# Tuning a minibinder against inorganic pyrophosphatase

The starting design was a 72-residue helical minibinder that sat with its third and fourth helices against inorganic pyrophosphatase. All structures and outcomes described here are computed predictions, plausible but untested by experiment.

Target sequence: MTADKVTTFDVLVEIPKGSRNKYEYDFKLKRMRYDRMIFSSMMYPADYGFIPETLALDGDPLDVLVLVTEPTFPGCVIEVKPIGVFHMADEKGPDEKVICVPVSDPSASKLTDLSDCNPHLIKEIEHFFQVYKDLEEKKVDVGGWGDVHEAKDIIQKCIERYEESDIPVEEVTIK

Starting binder sequence: DFEEFEAAVRDGDMTAARQYLERLAQALRDIGDPGDPRAKALRKRVRRVLHRYRPKMEPSTYVEFMEILEAQ

Predicted structure:
Amino acid sequence: MTADKVTTFDVLVEIPKGSRNKYEYDFKLKRMRYDRMIFSSMMYPADYGFIPETLALDGDPLDVLVLVTEPTFPGCVIEVKPIGVFHMADEKGPDEKVICVPVSDPSASKLTDLSDCNPHLIKEIEHFFQVYKDLEEKKVDVGGWGDVHEAKDIIQKCIERYEESDIPVEEVTIK
Amino acid sequence: DFEEFEAAVRDGDMTAARQYLERLAQALRDIGDPGDPRAKALRKRVRRVLHRYRPKMEPSTYVEFMEILEAQ
């Protein structure tokens, strides 16, 4: 167990900030796969990706939003630290998105908790996830926000779940 | 009980699978210590079954079963 690794970690970006396109990492191909364009005229409010070698309750790696100043690109790896967690749910169950900032970005690395963020950005993230699937006839219930301590606890649980599962990397996600 | 759980999941009988999983979860609670090698081995075996058959499971059922396993 690597109990002290929740301070910083790598995220693999799938969908850059500002994108209307949804990309998804294909573990068998080891390439970024185009999924579809968002049905609404909305854009991702932050870089979106996952923490490698984690396993969430839904069987996928743990999702992350990285609050970048400028968008990166699909497949980019960014070293980040967590500052909070966004809770949401659909009829498939709970879904968490850890909110992170790049450790190397001087305009973002000073943030330590969601209360340090522009409140409008927080509302934009919440609104985006609440409505972005409406035209796909899927409802999303927003479940609120957790602080950095809750985020670290969730990350630690997902690391431990992955380590206990002994599942080969190419079998973690099957989309 | 584990073999019955695995067979039920493989066969798509999620009502039976849930019942067997509840009994396995009770066995984990009876052990008590989550760090006990027996508990770790049992959780690992159950997770492997759920992962193997995940593509054939409703997503909400998969999450429910994972929650049952981890509720202790």
């Amino acid at each position: 167990m690597t109990a002290d690794k929740v301070t910083t970690f790598d995220v693999l970006v799938e969908i850059p900030k500002g994108s209307r396109n949804k990309y998804e990492y294909d573990f068998k191909l080891k390439r970024m796969r185009y999924d579809r364009m968002i049905f609404s005229s909305m854009m991702y409010p932050a870089d979106y990706g996952f923490i490698p070698e984690t396993l969430a309750l839904d069987g996928d790696p743990l999702d992350v939003l990285v609050l970048v100043t400028e968008p990166t690109f699909p497949g980019c790896v960014i070293e980040v630290k967590p500052i909070g967690v966004f809770h949401m749910a659909d009829e498939k169950g709970p879904d968490e998105k850890v909110i992170c900032v790049p450790v190397s970005d001087p305009s973002a690395s000073k943030l330590t908790d969601l209360s340090d963020c522009n409140p409008h950005l927080i509302k934009e993230i919440e609104h985006f996830f609440q409505v972005y699937k409406d035209l796909e006839e899927k409802k999303v219930d927003v479940g609120g926000w957790g602080d950095v301590h809750e985020a670290k606890d969730i990350i630690q649980k997902c690391i431990e779940r992955y380590e206990e599962s002994d599942i080969p990397v190419e079998e973690v996600t099957i989309k | 009980d584990f073999e019955e759980f695995e067979a039920a999941v493989r066969d798509g009988d999620m009502t039976a699978a849930r019942q067997y999983l509840e009994r396995l979860a009770q066995a984990l609670r009876d052990i008590g210590d989550p760090g006990d090698p027996r508990a770790k081995a049992l959780r690992k075996r159950v997770r492997r079954v759920l992962h193997r058959y995940r593509p054939k499971m409703e997503p909400s059922t998969y999450v429910e079963f994972m929650e049952i396993l981890e509720a202790q």

On helix 3, binder R43 and R47 formed salt bridges with target E164, and binder K44 paired with target D166. Further along, binder H51 lay against target I167 and E171, while binder R54 reached an acidic target loop at D58, G59 and D60. On helix 4, binder Y62 and V63 rested on that same loop, binder P59 met target K92, and binder E70 paired with target R161.

Every swap below was made in the binder, and each variant was built on the running best.

## 1. K44R, R47Y and H51I

These swaps all fell on helix 3. Binder K44 and R47 had paired with target D166 and E164, and binder H51 had hydrogen-bonded to the backbone of target E171.

For this trio, the predicted binding verdict was unfavorable. The variant could not be placed reliably, so its contacts were unknown. Isoleucine cannot make histidine's side-chain hydrogen bond, which may have mattered, but no swap could be singled out.

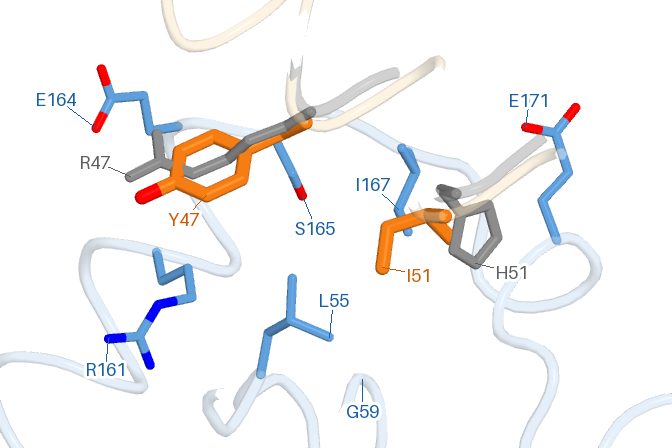
H51I and R47Y near target R161, E164, I167 and E171, with old side chains gray, new ones orange and target residues blue. Throughout, dashed lines are the polar contacts of just the one model drawn; the text follows the consensus of the predictions, so the two can differ.

## 2. K44R, S60A and M66F

Binder K44 had formed a salt bridge with target D166. On helix 4, S60 had only grazed target K92, as had binder M66 at target L57 and R161.

Compared with the running best, this set was predicted to reduce affinity sharply. No dependable pose emerged. Arginine kept the positive charge, so altered shape or bulk, there or at the rigid phenylalanine, was one possible cause.

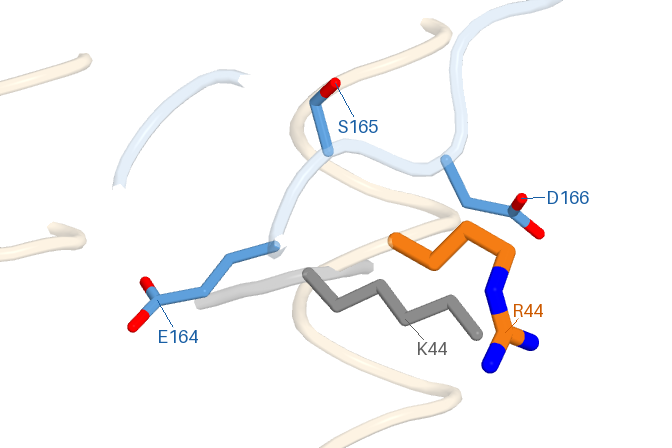
K44R beside target E164, S165 and D166.

## 3. E67L

Binder E67, on helix 4, had made only glancing contact with target L57 and P94.

A leucine here left predicted affinity about as it was. It settled against target L57, a sensible match between nonpolar side chains, but the contact apparently added little. The swap was not kept.

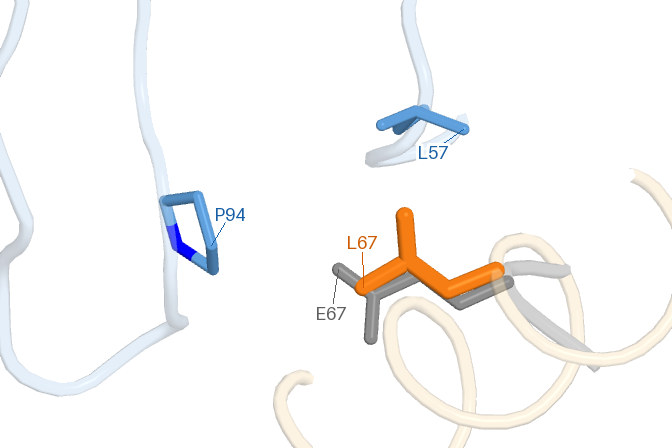
E67L next to target L57 and P94.

## 4. E70M

Binder E70, toward the end of helix 4, had formed a salt bridge with target R161.

Modelled with the target, the E70M variant seemed a far weaker binder, and its placement was uncertain. Methionine is long and flexible but uncharged, so the likely cost was leaving the target arginine without its acidic partner.

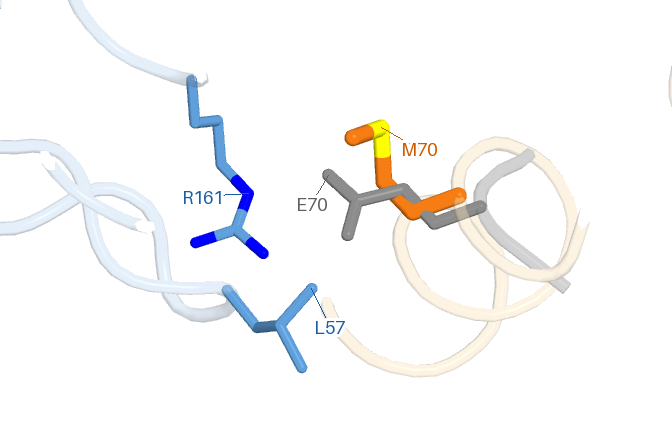
E70M laid onto the earlier design's pose, near target L57 and R161.

## 5. Y62M

The ring of binder Y62, on helix 4, had rested on target D58 and G59.

When Y62M was introduced, predicted binding declined, and no trustworthy pose was found. Glycine leaves the backbone exposed, and a flat ring may cover such a surface better than a flexible chain does.

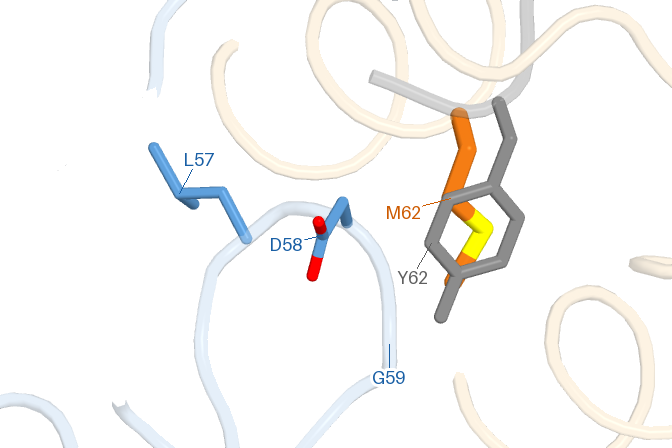
Y62M by target L57, D58 and G59.

## 6. P55S, Y62F and V63K

Binder P55, on helix 3, had touched target I174. Binder Y62 had covered target D58 and G59, with binder V63 also against that aspartate.

The computed verdict on these swaps was unfavorable, and the new contacts could not be established. Phenylalanine kept the ring but lacked the hydroxyl. That loss, the removal of proline or the added charge could each have contributed.

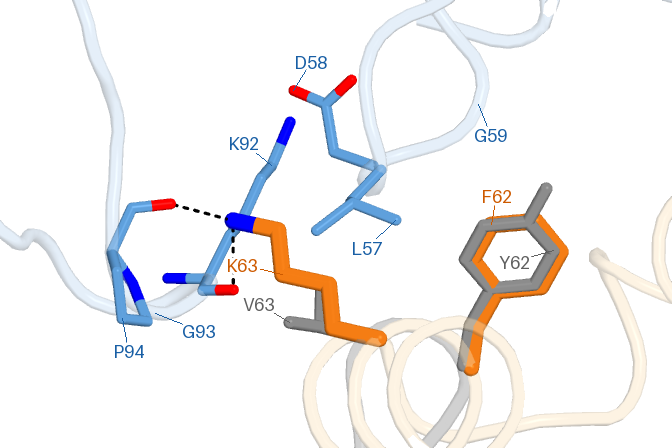
V63K and Y62F near target D58, G59, K92 and P94.

## 7. R47Y

The running best was still the starting design, in which R47 on helix 3 paired with target E164.

Against that design, R47Y alone was predicted to enhance affinity greatly, and it became the running best. The tyrosine lay across target R161, E164 and S165. Binder R43 also gained packing against target E164, and binder M66 against target L57.

A broad, neutral ring probably suited this target helix better than a positive charge close to its R161. Variant 1 had contained the same swap, so K44R, H51I or both had evidently masked its benefit.

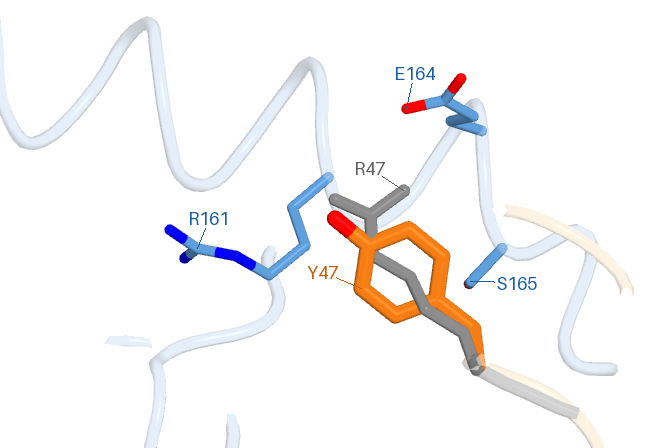
R47Y alongside target R161, E164 and S165.

## 8. Y47W and V63L

Binder Y47 had spanned target R161, E164 and S165, while binder V63 had leaned on target D58.

Together, the swaps weakened predicted affinity severely and left no reliable pose. Both enlarged a side chain while keeping its general character. Tryptophan may have been too bulky for the tyrosine's site, though leucine could share the blame.

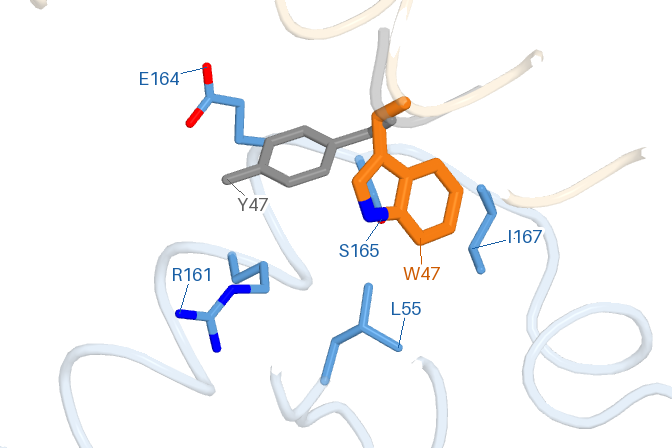
Y47W among target L55, R161, E164, S165 and I167.

## 9. E67L and E70D

On helix 4, binder E67 had brushed target L57 and P94, and binder E70 had lain against target R161 in a salt bridge.

In the modelled complex, this variant appeared to bind more strongly, and both swaps were carried forward. The leucine contacted target L57 and P94. The shorter aspartate kept the salt bridge and touched target L57, while binder M66 gained contact with target L55.

Helix 4 seemingly fitted the nonpolar patch more closely without giving up its charge pair. E67L alone had been neutral, which hints at a role for aspartate, but that comparison predated R47Y.

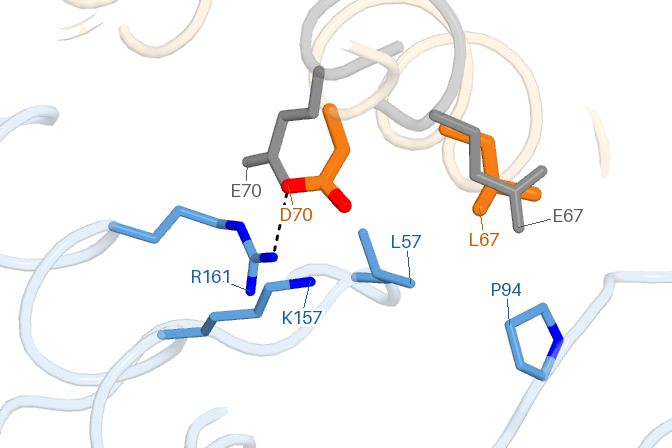
E70D and E67L near target L57, P94, K157 and R161.

## 10. R54V and Y62K

Binder R54, on helix 3, had hydrogen-bonded to target T173 and the backbone of target D58 and G59. It had also paired with target D60, despite the like charge of nearby target K175. Binder Y62 had covered the same acidic loop.

With both swaps in place, predicted binding fell steeply, and the pose was unresolved. Valine can reproduce none of arginine's polar interactions, and lysine lacks tyrosine's flat face, so the hold on this loop was probably lost.

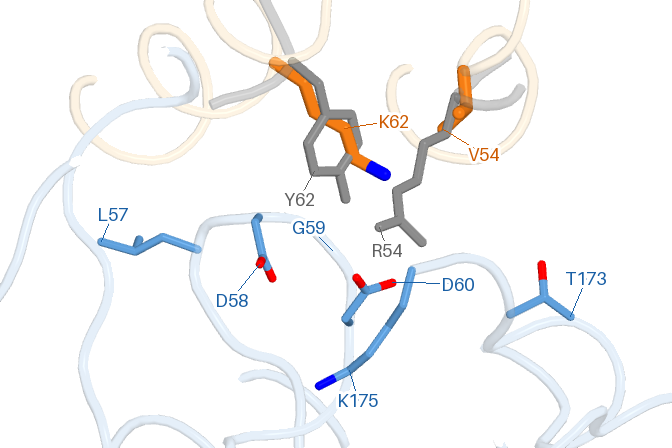
R54V and Y62K around target D58, G59, D60, T173 and K175.

## 11. K44Y, Y47I and D70S

Binder K44 and D70 had paired with target D166 and R161, respectively, and binder Y47 had lain along the target helix bearing E164 and S165.

Here the predicted verdict was strongly unfavorable. Without a credible pose the cause remained open, although the swaps removed both the charge pairing and the ring that had helped in variant 7.

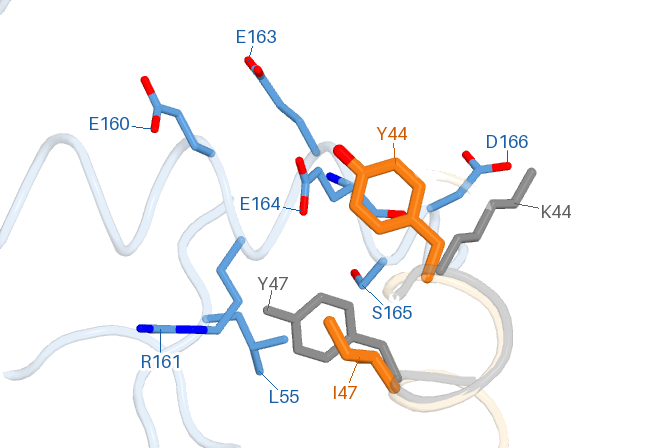
Y47I and K44Y laid onto the earlier design's pose, near target R161, E164, S165 and D166.

## 12. P55D and Y62N

By now binder P55 had no lasting contact with the target, whereas binder Y62 still rested on target D58 and G59.

Relative to the running best, this pair was expected to reduce affinity greatly. The aspartate found no steady partner, while the asparagine touched target D58 and hydrogen-bonded to its backbone. Elsewhere, binder K44 gained packing with target S165, and binder Y47 and H51 with target L55.

However, binder K44 lost its salt bridge to target D166, and binder H51 and R54 lost hydrogen bonds to the backbone of target E171 and D58, respectively. The interface seems to have shifted, costing more than the new contacts repaid.

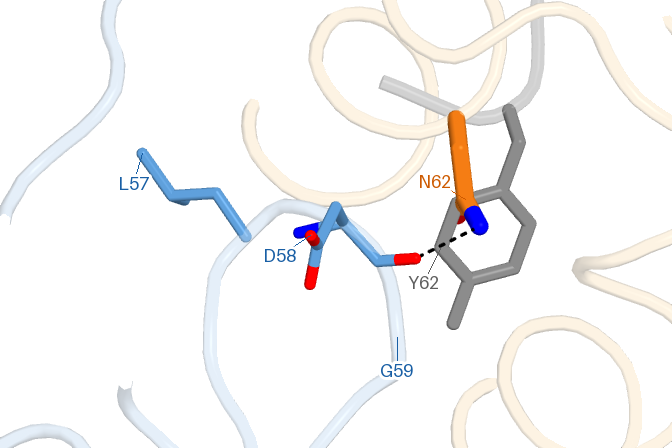
Y62N beside target L57, D58 and G59.

## 13. L67I and D70E

Binder L67 had contacted target L57 and P94, and binder D70 had touched target L57 while pairing with target R161.

These swaps weakened predicted affinity. The salt bridge survived and isoleucine still met target P94, but neither new residue packed against target L57, and binder M66 lost target L55. Small changes in branching and length probably loosened the nonpolar fit.

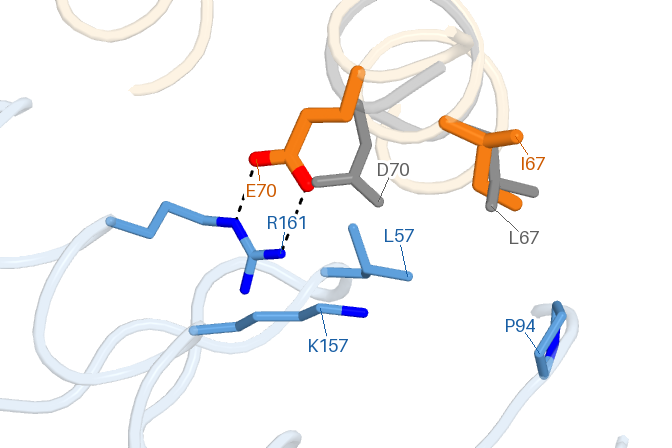
D70E and L67I near target L57, P94, K157 and R161.

## 14. P55A, L67M and D70M

Binder P55 had lacked a steady partner, binder L67 had sat on target L57 and P94, and binder D70 had paired with target R161.

As modelled, this variant looked a much weaker binder, with no well-defined placement. The result echoed variant 4, making the missing acid at position 70 a reasonable suspect, though the other swaps may have contributed.

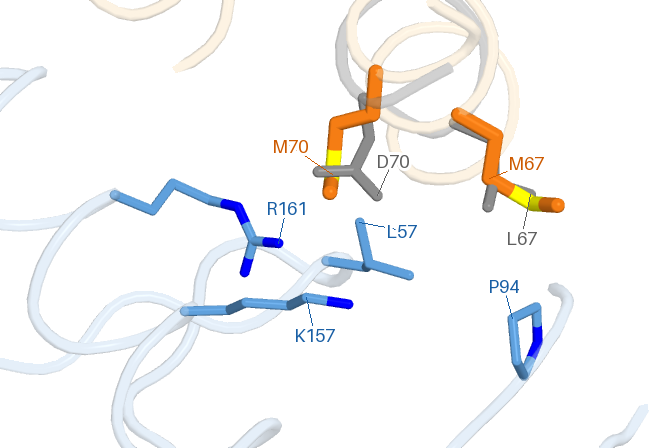
D70M and L67M by target L57, P94, K157 and R161.

## 15. E22L, K44Q and V63Y

Binder E22, on helix 2, had made no sustained target contact. Binder K44 had paired with target D166, and binder V63 had touched target D58.

When these swaps entered the running best, predicted binding improved, and all were kept. The glutamine hydrogen-bonded to the backbone of target E164 and lay against target S165 and D166. The tyrosine reached target L57 and P94 as well as D58, while the leucine found no steady partner.

Wider ring coverage and a backbone hydrogen bond plausibly outweighed the lost salt bridge, but none of these swaps was tested alone.

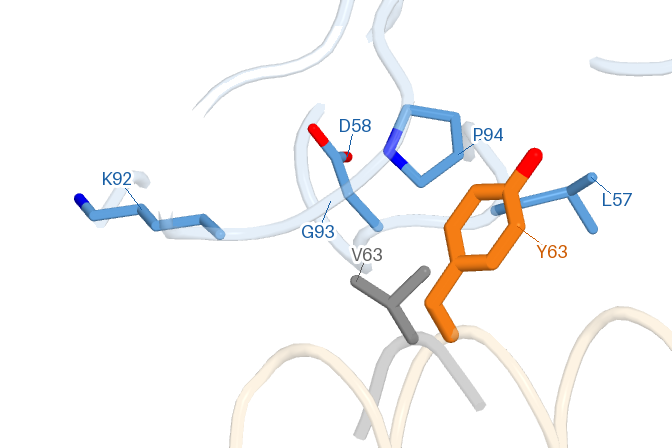
V63Y among target L57, D58, K92 and P94.

## 16. R48Y, M66L and L67D

Binder R48, on helix 3, had paired with target E171 and hydrogen-bonded to the backbone of target D166. Binder M66 had rested on target L55 and L57, while binder L67 now only skimmed the latter.

The computed binding verdict was heavily unfavorable, and no convincing pose emerged. Losing arginine's interactions, reshaping position 66 or placing a charge beside a target leucine could each have hurt.

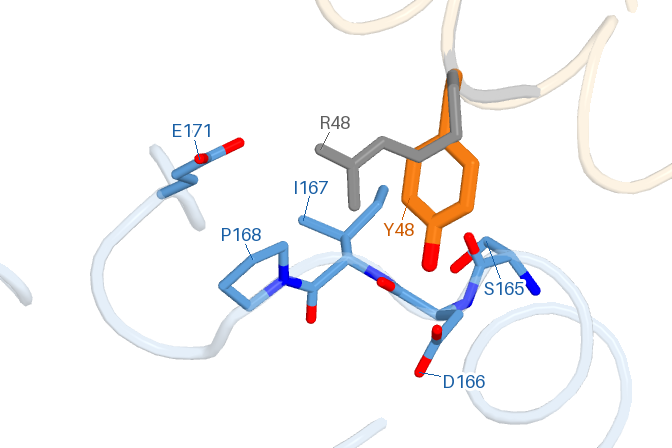
R48Y laid onto the earlier design's pose, near target D166, I167, P168 and E171.

## The final design

Variant 15 was the overall best, carrying E22L, K44Q, R47Y, V63Y, E67L and E70D. It was predicted to bind far better than the starting design, with a confidently modelled interface.

Final binder sequence: DFEEFEAAVRDGDMTAARQYLLRLAQALRDIGDPGDPRAKALRQRVYRVLHRYRPKMEPSTYYEFMLILDAQ

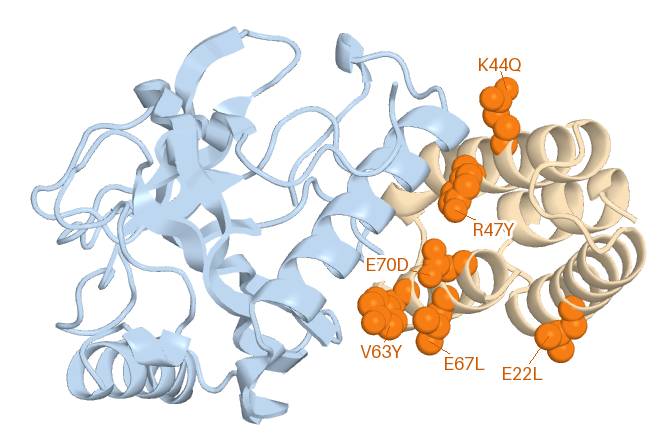
The whole final complex, with the target pale blue, the binder pale orange and side chains that differ from the start as orange spheres.

## What this target wants from a binder

On helix 3, the predictions most clearly favored tyrosine at binder position 47, lying across target R161, E164 and S165. Around it, the best design used polar side chains: binder R43 and Q44 at target E164, binder R48 and H51 at target E171, and binder R54 at the acidic loop. Their individual contributions were not isolated.

On helix 4, the predictions favored tyrosine at 62 over target D58 and G59, and an acid at 70 facing target R161, preferably aspartate when combined with leucine at 67. Binder Y63 and M66 supplied aromatic and nonpolar coverage of target L55, L57 and P94.

The predictions argued against removing the acid at 70 or replacing the tyrosine at 62. More tentatively, because those swaps came in groups, they disfavored stripping the polar interactions at binder positions 48, 51 and 54, or substituting Y47 or M66, even with chemically similar side chains.